Shaping a nanobody against an XRE-family transcriptional regulator

Our target is a Paenochrobactrum transcriptional regulator with an XRE-family helix-turn-helix domain, possibly only part of the full protein.

Target sequence: MSSKSVLENIQNLVGHGVHIVQAVRQSLGYSIEELAVVCGLTSDEITLLENSDQVEPKKLARITSAAGFQPETIDKILVKAS

Starting nanobody: QVQLQESGGGLVQAGGSLRLSCTTSGLTISYYINSWFRQAPGEEREFVGAIGGLYGSTDYADSVKGRFTISRDNAKNTFYLQMNSLKTEDTAVYYCAATSLGGGVTEENIKYWGQGTQVTVSS

Folding the sequences together gives this model.
Amino acid sequence: MSSKSVLENIQNLVGHGVHIVQAVRQSLGYSIEELAVVCGLTSDEITLLENSDQVEPKKLARITSAAGFQPETIDKILVKAS
Amino acid sequence: QVQLQESGGGLVQAGGSLRLSCTTSGLTISYYINSWFRQAPGEEREFVGAIGGLYGSTDYADSVKGRFTISRDNAKNTFYLQMNSLKTEDTAVYYCAATSLGGGVTEENIKYWGQGTQVTVSS
């Protein structure tokens, strides 16, 4: 999947109410365990984040940057009305 | 208990300005997407604009771009809508709203709504 296709898939998933961390992970084709390794976190930490109503901005930025996305790009995805 | 309360609405002449405030309690506004919606009589509620907690990116409806600006004061747990160059078409009840930073801004995903404040723009 091209980088444009990955970003478009993230936008689509978020537009259907999927949590941004889950949308990033699924669009990259990662398991929770694989994303945890990429981010230097535990699988439990990723699971908690994907199920959290409150996401600390610094932690979200850390995860999305580790996945190869600029925080600005993720922020723009999150503020668009779908 | 989470509460969002709009203030600053009222009557204003076309071409004038108003600043709306959304005072929040029970949440940390930077952990949410903070947004404004409006509803004119007989119409569906429509998106006005949003500001993200991660980088502070903004997006606006085309009808208000260049005239409206969203800002926030994290220390006061308050975010704002500055409305300039107001038109009669801007007459509506304005609602502030918040949704999870991890979710997108759709009306269906809004977790918390304010009660609404009337803005009336007279010609």
């Amino acid at each position: 999947m091209s980088s444009k296709s990955v970003l478009e898939n993230i936008q689509n998933l978020v537009g259907h109410g999927v949590h941004i961390v889950q949308a990033v992970r699924q669009s990259l084709g990662y398991s929770i365990e694989e994303l945890a390794v990429v981010c230097g976190l535990t699988s439990d930490e990723i699971t908690l984040l994907e199920n959290s109503d409150q996401v600390e901005p610094k932690k979200l930025a850390r995860i999305t940057s580790a996945a190869g996305f600029q925080p600005e790009t993720i922020d723009k995805i999150l503020v668009k009305a779908s | 208990q989470v509460q969002l309360q709009e203030s600053g609405g009222g009557l204003v002449q076309a071409g004038g300005s108003l600043r709306l405030s959304c005072t929040t309690s029970g949440l940390t506004i930077s952990y949410y997407i903070n947004s404004w919606f409006r509803q004119a009589p007989g119409e569906e509620r429509e998106f006005v604009g949003a500001i993200g907690g991660l980088y502070g990116s903004t997006d606006y409806a085309d009808s208000v771009k260049g005239r409206f600006t969203i800002s926030r004061d994290n220390a006061k747990n308050t975010f704002y809508l500055q409305m300039n160059s107001l038109k009669t078409e801007d007459t509506a009840v304005y609602y502030c709203a918040a949704t999870s930073l991890g979710g997108g801004v759709t009306e269906e995903n809004i977790k918390y709504w304010g009660q609404g404040t009337q803005v009336t723009v007279s010609s």

The structures and effects described come from a prediction model, not from measurement, and real binding may differ. Numbering runs sequentially along each chain, without an antibody scheme.

The nanobody starts with CDR1 against the target's Gln54, Glu56, Pro57 and Leu78. CDR2 hydrogen-bonds to target Asp75 and covers Val79, while CDR3 reaches target Ile20, Asp53 and the C-terminus. Each variant is compared with the baseline, the best design so far. Substitutions always refer to the binder.

Binder Tyr31 rests against target Gln54, Glu56 and Pro57, binder Asp59 against Val79, and binder Thr106 against Ser82. Give me a call on Y31L, D59V and T106K together: keep, cut, or indifferent? Cut; predicted binding worsens sharply. The model cannot place this variant reliably, so contacts offer no explanation.

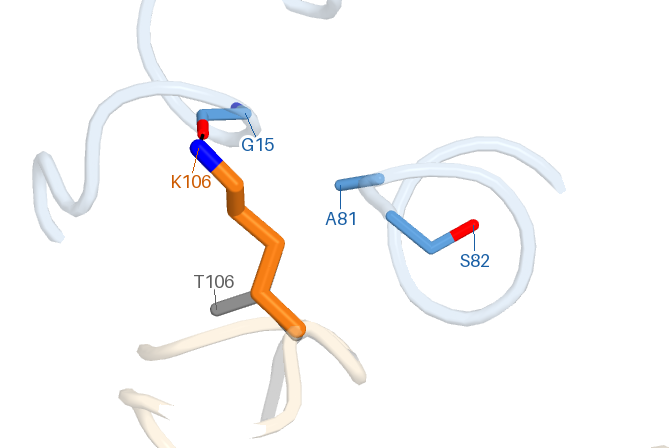
T106K near target Gly15, Ala81 and Ser82, with the old side chain gray, the new one orange and target residues blue. Each close-up shows one of several predicted models, with close polar atoms joined by dashes; some don't hold up in repeat predictions, and the text doesn't count them.

Binder Gly102, in CDR3, shares a backbone hydrogen bond with target Ile20. Would G102S be a step backward? No, a predicted step forward. Serine preserves that bond and adds contact with target His19, and may also steady the loop. This becomes the baseline.

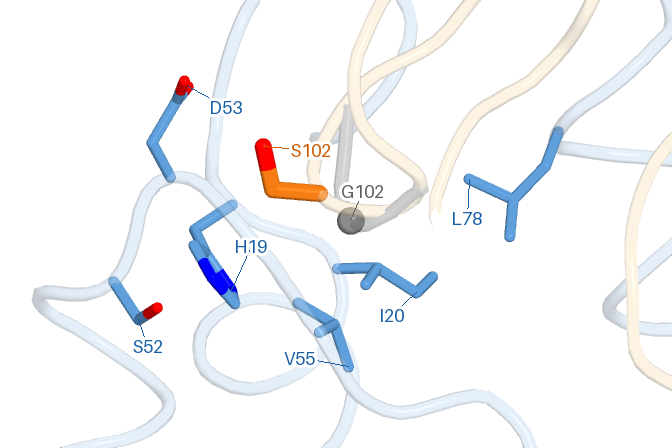
G102S beside target His19, Ile20 and Asp53.

Binder Tyr31 meets the target around Pro57, binder Tyr55 at Pro71 and Glu72, and binder Asp59 at Val79 and Lys80. Would the nanobody bind better or worse after Y31V, Y55W and D59N? Worse, the model suggests. Tryptophan adds target Ala61 and Asp75, and asparagine bonds to target Val79's backbone, but valine retains only Pro57. That loss may outweigh the gains.

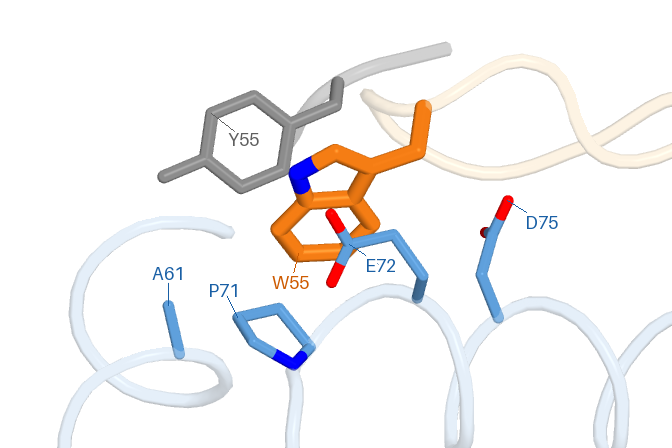
Y55W with target Ala61, Pro71, Glu72 and Asp75.

Binder Ala50 touches target Val79, binder Ser100 bonds to target Asp53's backbone, and binder Gly103 grazes Val14 and Leu78. Should we keep A50W, S100Y and G103E? No; expected binding falls steeply. Both rings find contacts, but the glutamate lands near target Asp53, which loses its salt bridge to binder Lys111. Charge repulsion plausibly contributes.

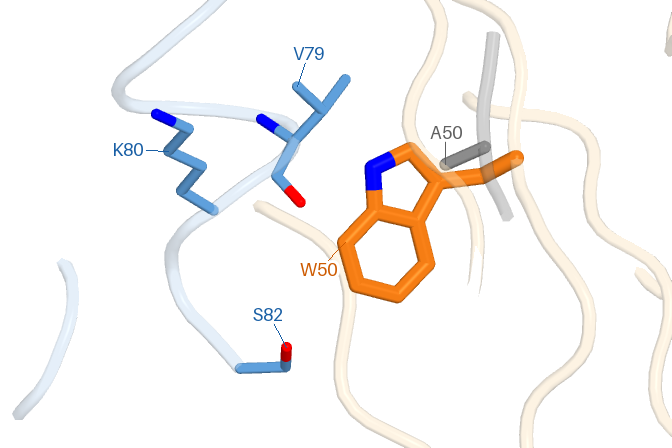
A50W near target Val79, Lys80 and Ser82.

Binder Gly104 only brushes target Val14 and Leu78. Is G104I a step backward? Yes, modelled binding worsens. Isoleucine does reach target Val14 and Ser82, so the contacts leave this unexplained; perhaps the loop accommodates so large a side chain poorly.

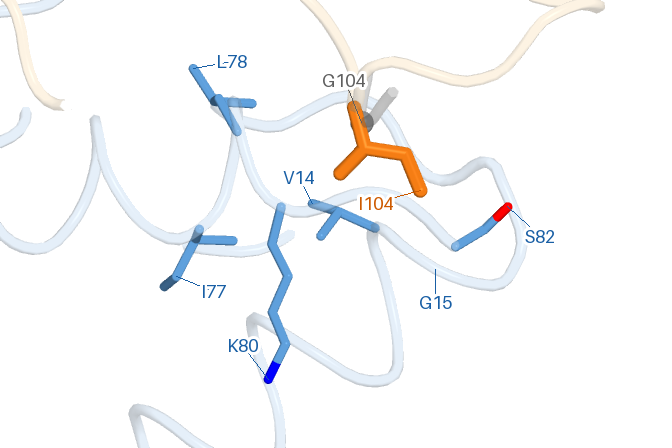
G104I with target Val14, Leu78 and Ser82.

Binder Gly53 skims target Asp75, binder Tyr55 covers Pro71 and Glu72, and binder Gly103 lies near Val14 and Leu78. Better or worse after G53L, Y55G and G103D? Worse, by prediction. Leucine reaches target Pro57, but binder position 55 keeps only a backbone bond to Asp75, and the aspartate finds little to touch. Binder Ile33 and Val105 both let go of target Val79, which may be costly.

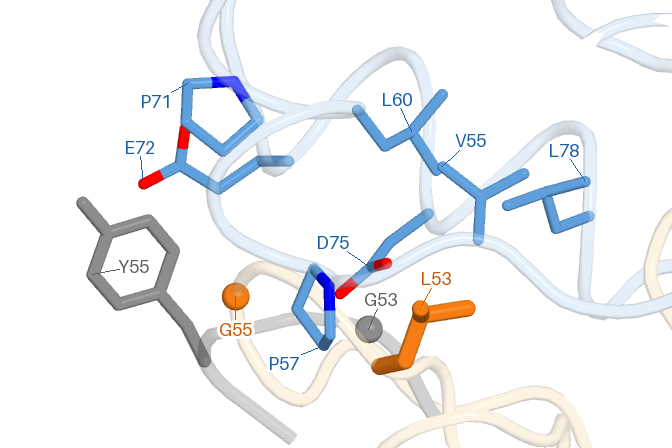
G53L and Y55G near target Pro57, Pro71, Glu72 and Asp75.

Binder Thr58 is loosely near target Lys76 and Val79, binder Leu101 contacts Pro57 and Leu78, and binder Val105 holds Val79 and Ser82's backbone. What is your call on T58Y, L101M and V105D? Cut; computed binding is far weaker. The nanobody shifts, methionine trades target Pro57 for Leu60, and aspartate leaves the C-terminus. A charge probably suits the nonpolar Val79 surface badly.

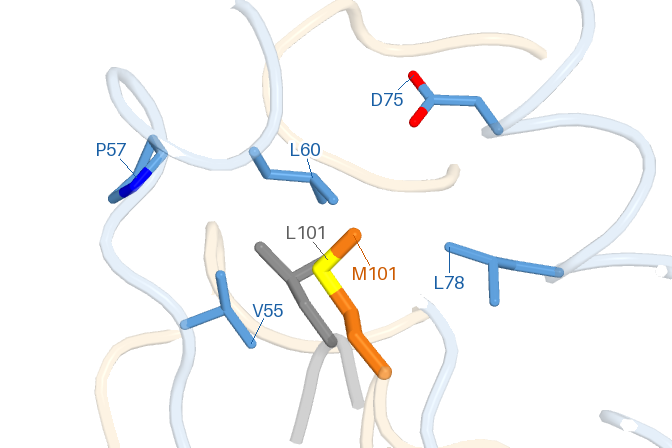
L101M among target Pro57, Leu60 and Leu78.

Binder Leu54 and Leu101 share target Pro57, the latter also touching Leu78, while binder Ser102 meets His19 and Ile20. Would L54Y, L101S and S102I set us back? No, the prediction is more like standing still. Serine exchanges nonpolar contacts for a bond to target Val55's backbone, tyrosine adds target Lys58 and Ala61, and isoleucine spreads to target Asp53 and Gln54. Gains and losses may cancel, and the baseline stays.

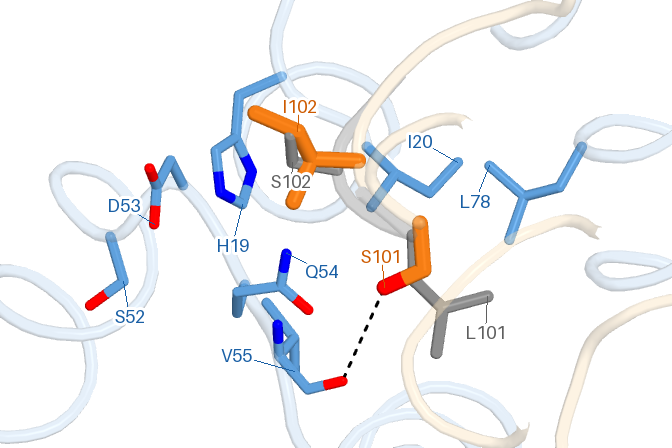
S102I and L101S near target His19, Ile20, Gln54 and Val55.

Binder Ile33 lies against target Leu78 and Val79, binder Gly52 just reaches Asp75 and Val79, and binder Leu54 touches Pro57. Does binding rise or fall with I33N, G52T and L54I? It is expected to fall a long way. Asparagine swaps nonpolar contact for a bond to target Leu78's backbone, and isoleucine moves to Leu60. Threonine presses against target Val79, possibly displacing binder Ala50, which loses that contact.

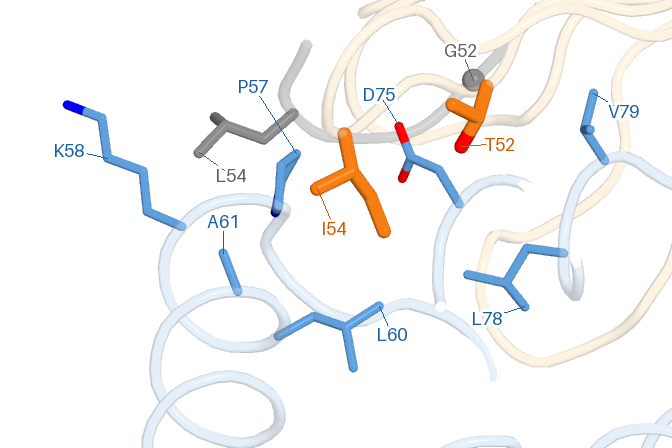
L54I and G52T with target Pro57, Leu60, Asp75 and Val79.

Return to binder Gly53, at the edge of target Asp75. Is G53D one to keep, cut, or shrug at? Cut; predicted binding drops heavily. Its backbone bonds to Asp75, but the two carboxylates now sit close together and probably repel.

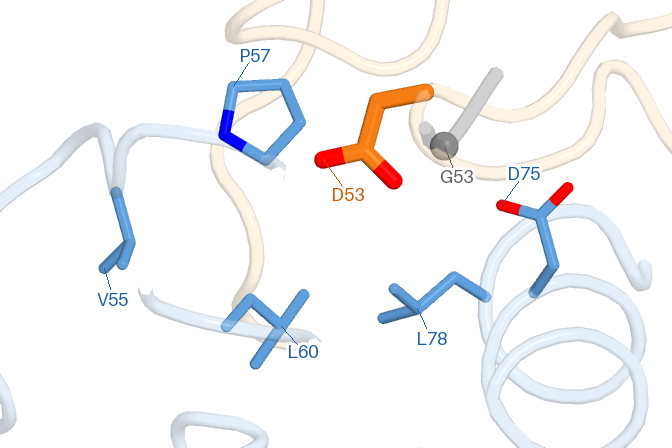
G53D beside target Pro57, Leu60 and Asp75.

Binder Tyr55 leans on target Pro71 and Glu72. Would Y55M lose ground? No, modelled binding holds about level. Methionine keeps both contacts and adds a backbone bond to target Asp75, so the aromatic ring seems dispensable. We stay with the baseline.

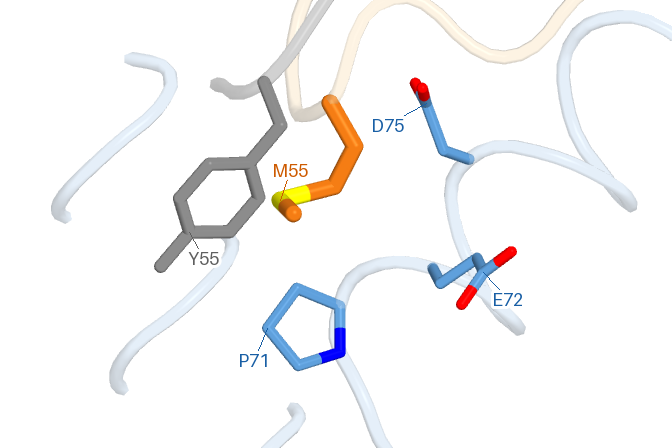
Y55M against target Pro71, Glu72 and Asp75.

Binder Asn34 has no consistent target partner, binder Ser102 meets His19 and Ile20, and binder Gly104 grazes Val14 and Leu78. Would binding be better or worse with N34L, S102A and G104T? Worse, according to the model. Leucine finds no partner either, alanine keeps serine's contacts, and threonine settles against target Val14 and Leu78. Contacts with target Asp53 and Gln54 thin out elsewhere, but no single substitution can be blamed.

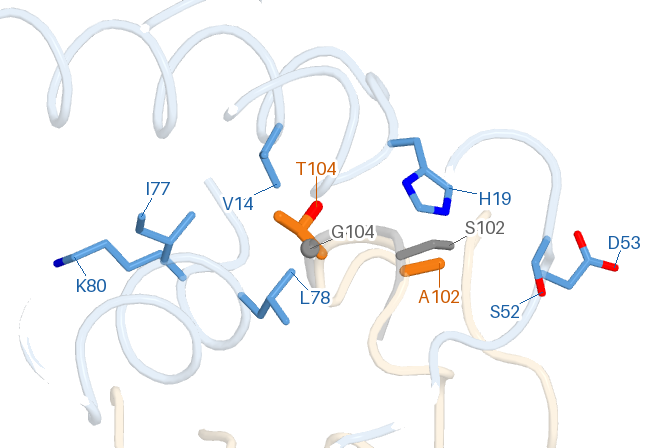
S102A and G104T with target Val14, His19 and Leu78.

Binder Tyr31 still spans target Gln54, Glu56 and Pro57, binder Tyr55 covers Pro71 and Glu72, and binder Gly103 skims Val14 and Leu78. Keep or cut Y31D, Y55S and G103L? Keep; predicted binding improves. Binder Asp31 bonds through its backbone to target Gln54, while leucine lightly touches the target loop from Gly17 to His19. Binder Ser55 retains tyrosine's partners and bonds to target Asp75 through both backbone and hydroxyl, a good match for a carboxylate. Their separate contributions are unknown, and all three enter the baseline.

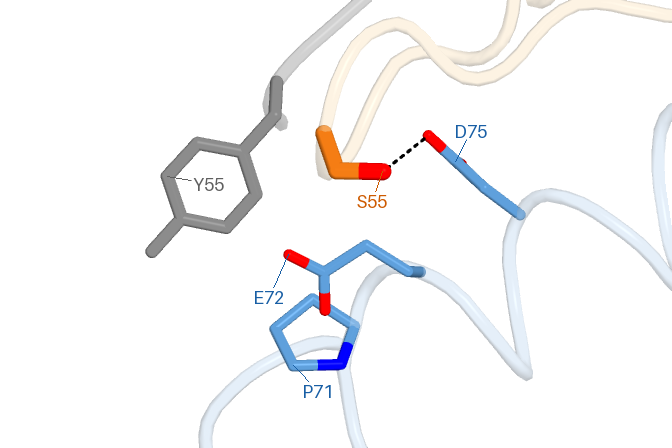
Y55S beside target Pro71, Glu72 and Asp75.

Binder Gly52 makes only glancing contact with target Asp75 and Val79. Is G52Y a backward step? Yes, a large one in the model. The ring contacts target Asp75, Leu78 and Val79, but binder Gly53 loses its bond to Asp75 and binder Leu54 leaves Leu60. The bulk probably pries CDR2 out of place.

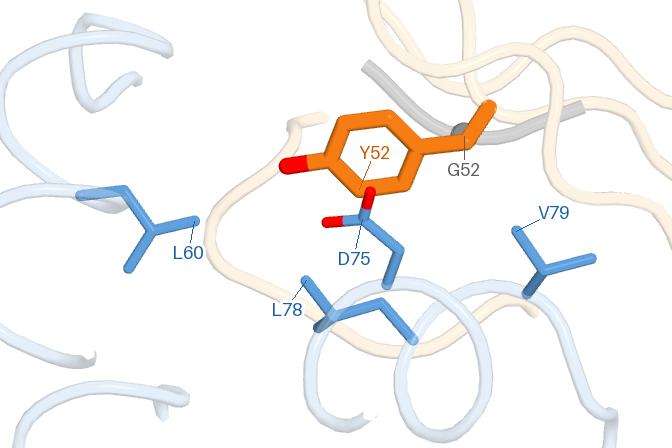
G52Y among target Leu60, Asp75, Leu78 and Val79.

Binder Tyr32 rests against target Gln54. Better or worse after Y32F? Neither; binding is expected to be similar. Phenylalanine makes the same contact, suggesting the hydroxyl adds little. The baseline keeps tyrosine.

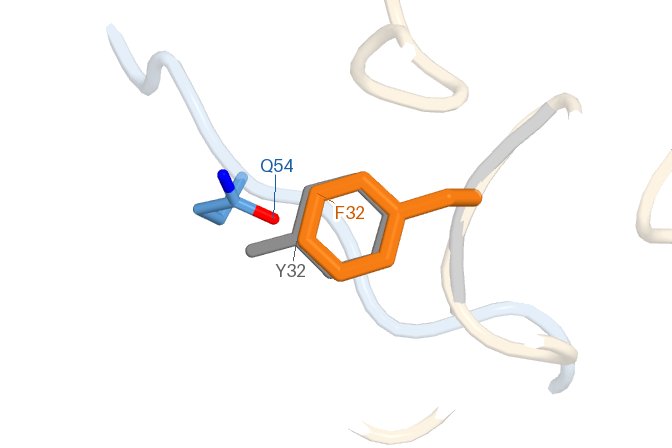
Y32F next to target Gln54.

Binder Asp59 touches target Val79, and binder Ser100 bonds to target Asp53 and Gln54. Binder Ser102 now bonds to target Asp53's backbone as well as meeting His19 and Ile20. Your call on D59Y, S100K and S102L? Cut; computed binding worsens. Lysine forms a salt bridge with target Asp53 and both other side chains spread widely. Yet the serines' side-chain bonds vanish, as do backbone bonds from binder Gly56 and Ser57 to target Asp75, perhaps too high a price.

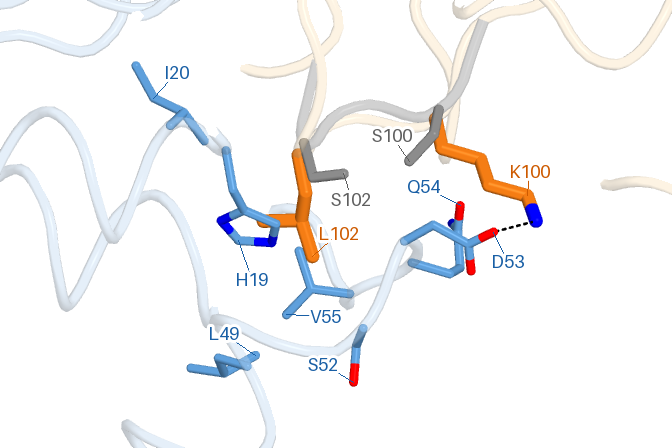
S102L and S100K near target His19, Ile20, Asp53 and Gln54.

Binder Gly52 sits close to target Asp75 and Val79, binder Gly53 bonds to Asp75, and binder Gly104 brushes Val14 and Leu78. Would G52W, G53A and G104R be a setback? Yes, predicted binding is much worse. Tryptophan and arginine gain contacts, but binder positions 53 and 54 lose their backbone bonds to target Asp75. This resembles G52Y, pointing to crowding at 52.

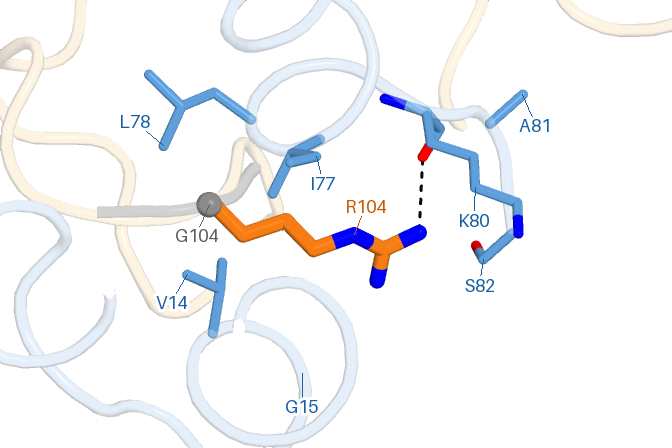
G104R with target Val14, Leu78 and Lys80.

Binder Gly53 bonds to target Asp75, binder Ser100 to target Asp53 and Gln54, and binder Gly104 lies near Val14 and Leu78. Would the nanobody bind better or worse after G53A, S100G and G104T? Better, the model predicts. Alanine keeps the Asp75 bond and threonine contacts target Val14. Glycine gives up serine's bonds, but binder Leu101 gains a backbone bond to target Gln54, perhaps because the loop can resettle. All three join the baseline. G53A and G104T each appeared in a losing variant, so their company evidently matters.

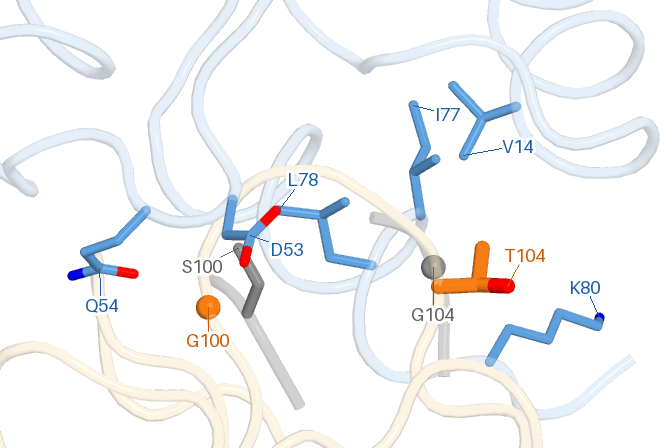
G104T and S100G with target Val14, Asp53 and Gln54.

Binder Ser57 touches target Asp75 and bonds to it through the backbone. Keep, cut, or indifferent on S57T? Indifferent; expected binding is flat. Threonine preserves these interactions and reaches target Lys76, apparently to little effect, so serine stays.

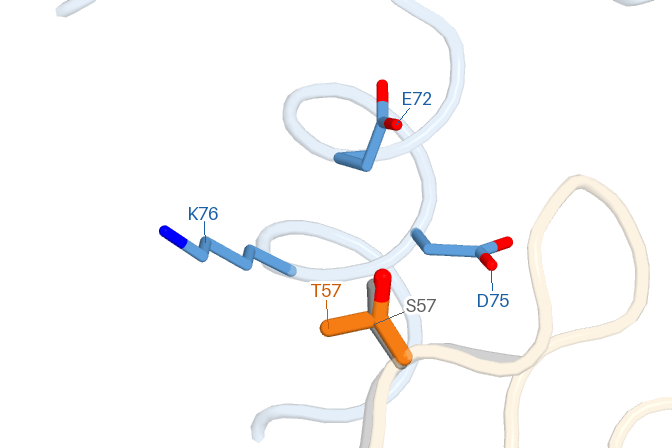
S57T near target Glu72, Asp75 and Lys76.

The best design therefore carries Y31D, G53A, Y55S, S100G, G102S, G103L and G104T. It is predicted to bind far better than the start, with a confidently modelled interface.

Final nanobody: QVQLQESGGGLVQAGGSLRLSCTTSGLTISDYINSWFRQAPGEEREFVGAIGALSGSTDYADSVKGRFTISRDNAKNTFYLQMNSLKTEDTAVYYCAATGLSLTVTEENIKYWGQGTQVTVSS

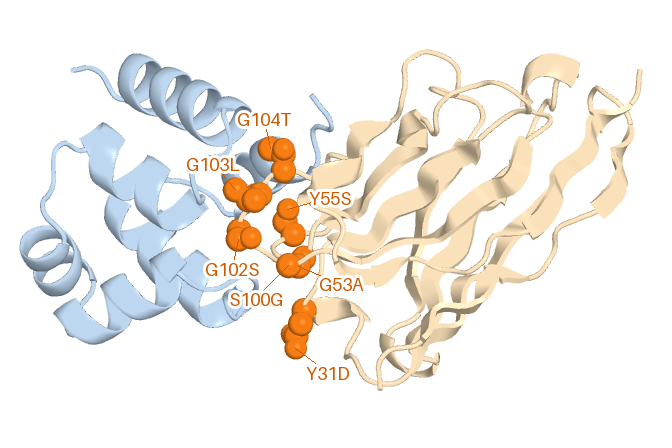
The final complex, with the target pale blue, the binder pale orange and side chains that differ from the start as orange spheres.

What does this target want? The predictions favor a compact CDR2 whose backbone, from binder positions 53 to 57, hydrogen-bonds to target Asp75. That means glycine at 52, a small uncharged residue at 53, and serine as a good option at 55. They favor nonpolar side chains at binder 33, 50, 54, 101 and 105 to cover target Pro57, Leu60, Leu78 and Val79, although serine at 101 is tolerated in one combination.

In CDR3, the predictions favor serine at 102 beside target His19 and Ile20, with Lys111 paired to target Asp53. Binder Asp31, Gly100, Leu103 and Thr104 are supported only as parts of combinations, while either tyrosine or phenylalanine serves at 32. The things to avoid are bulk at binder 52, large side chains at 104, an acid beside target Asp75, and probably acids near target Asp53 or at binder 105. Extra contacts seem to help little when they cost the backbone bonds that hold the loops against the target.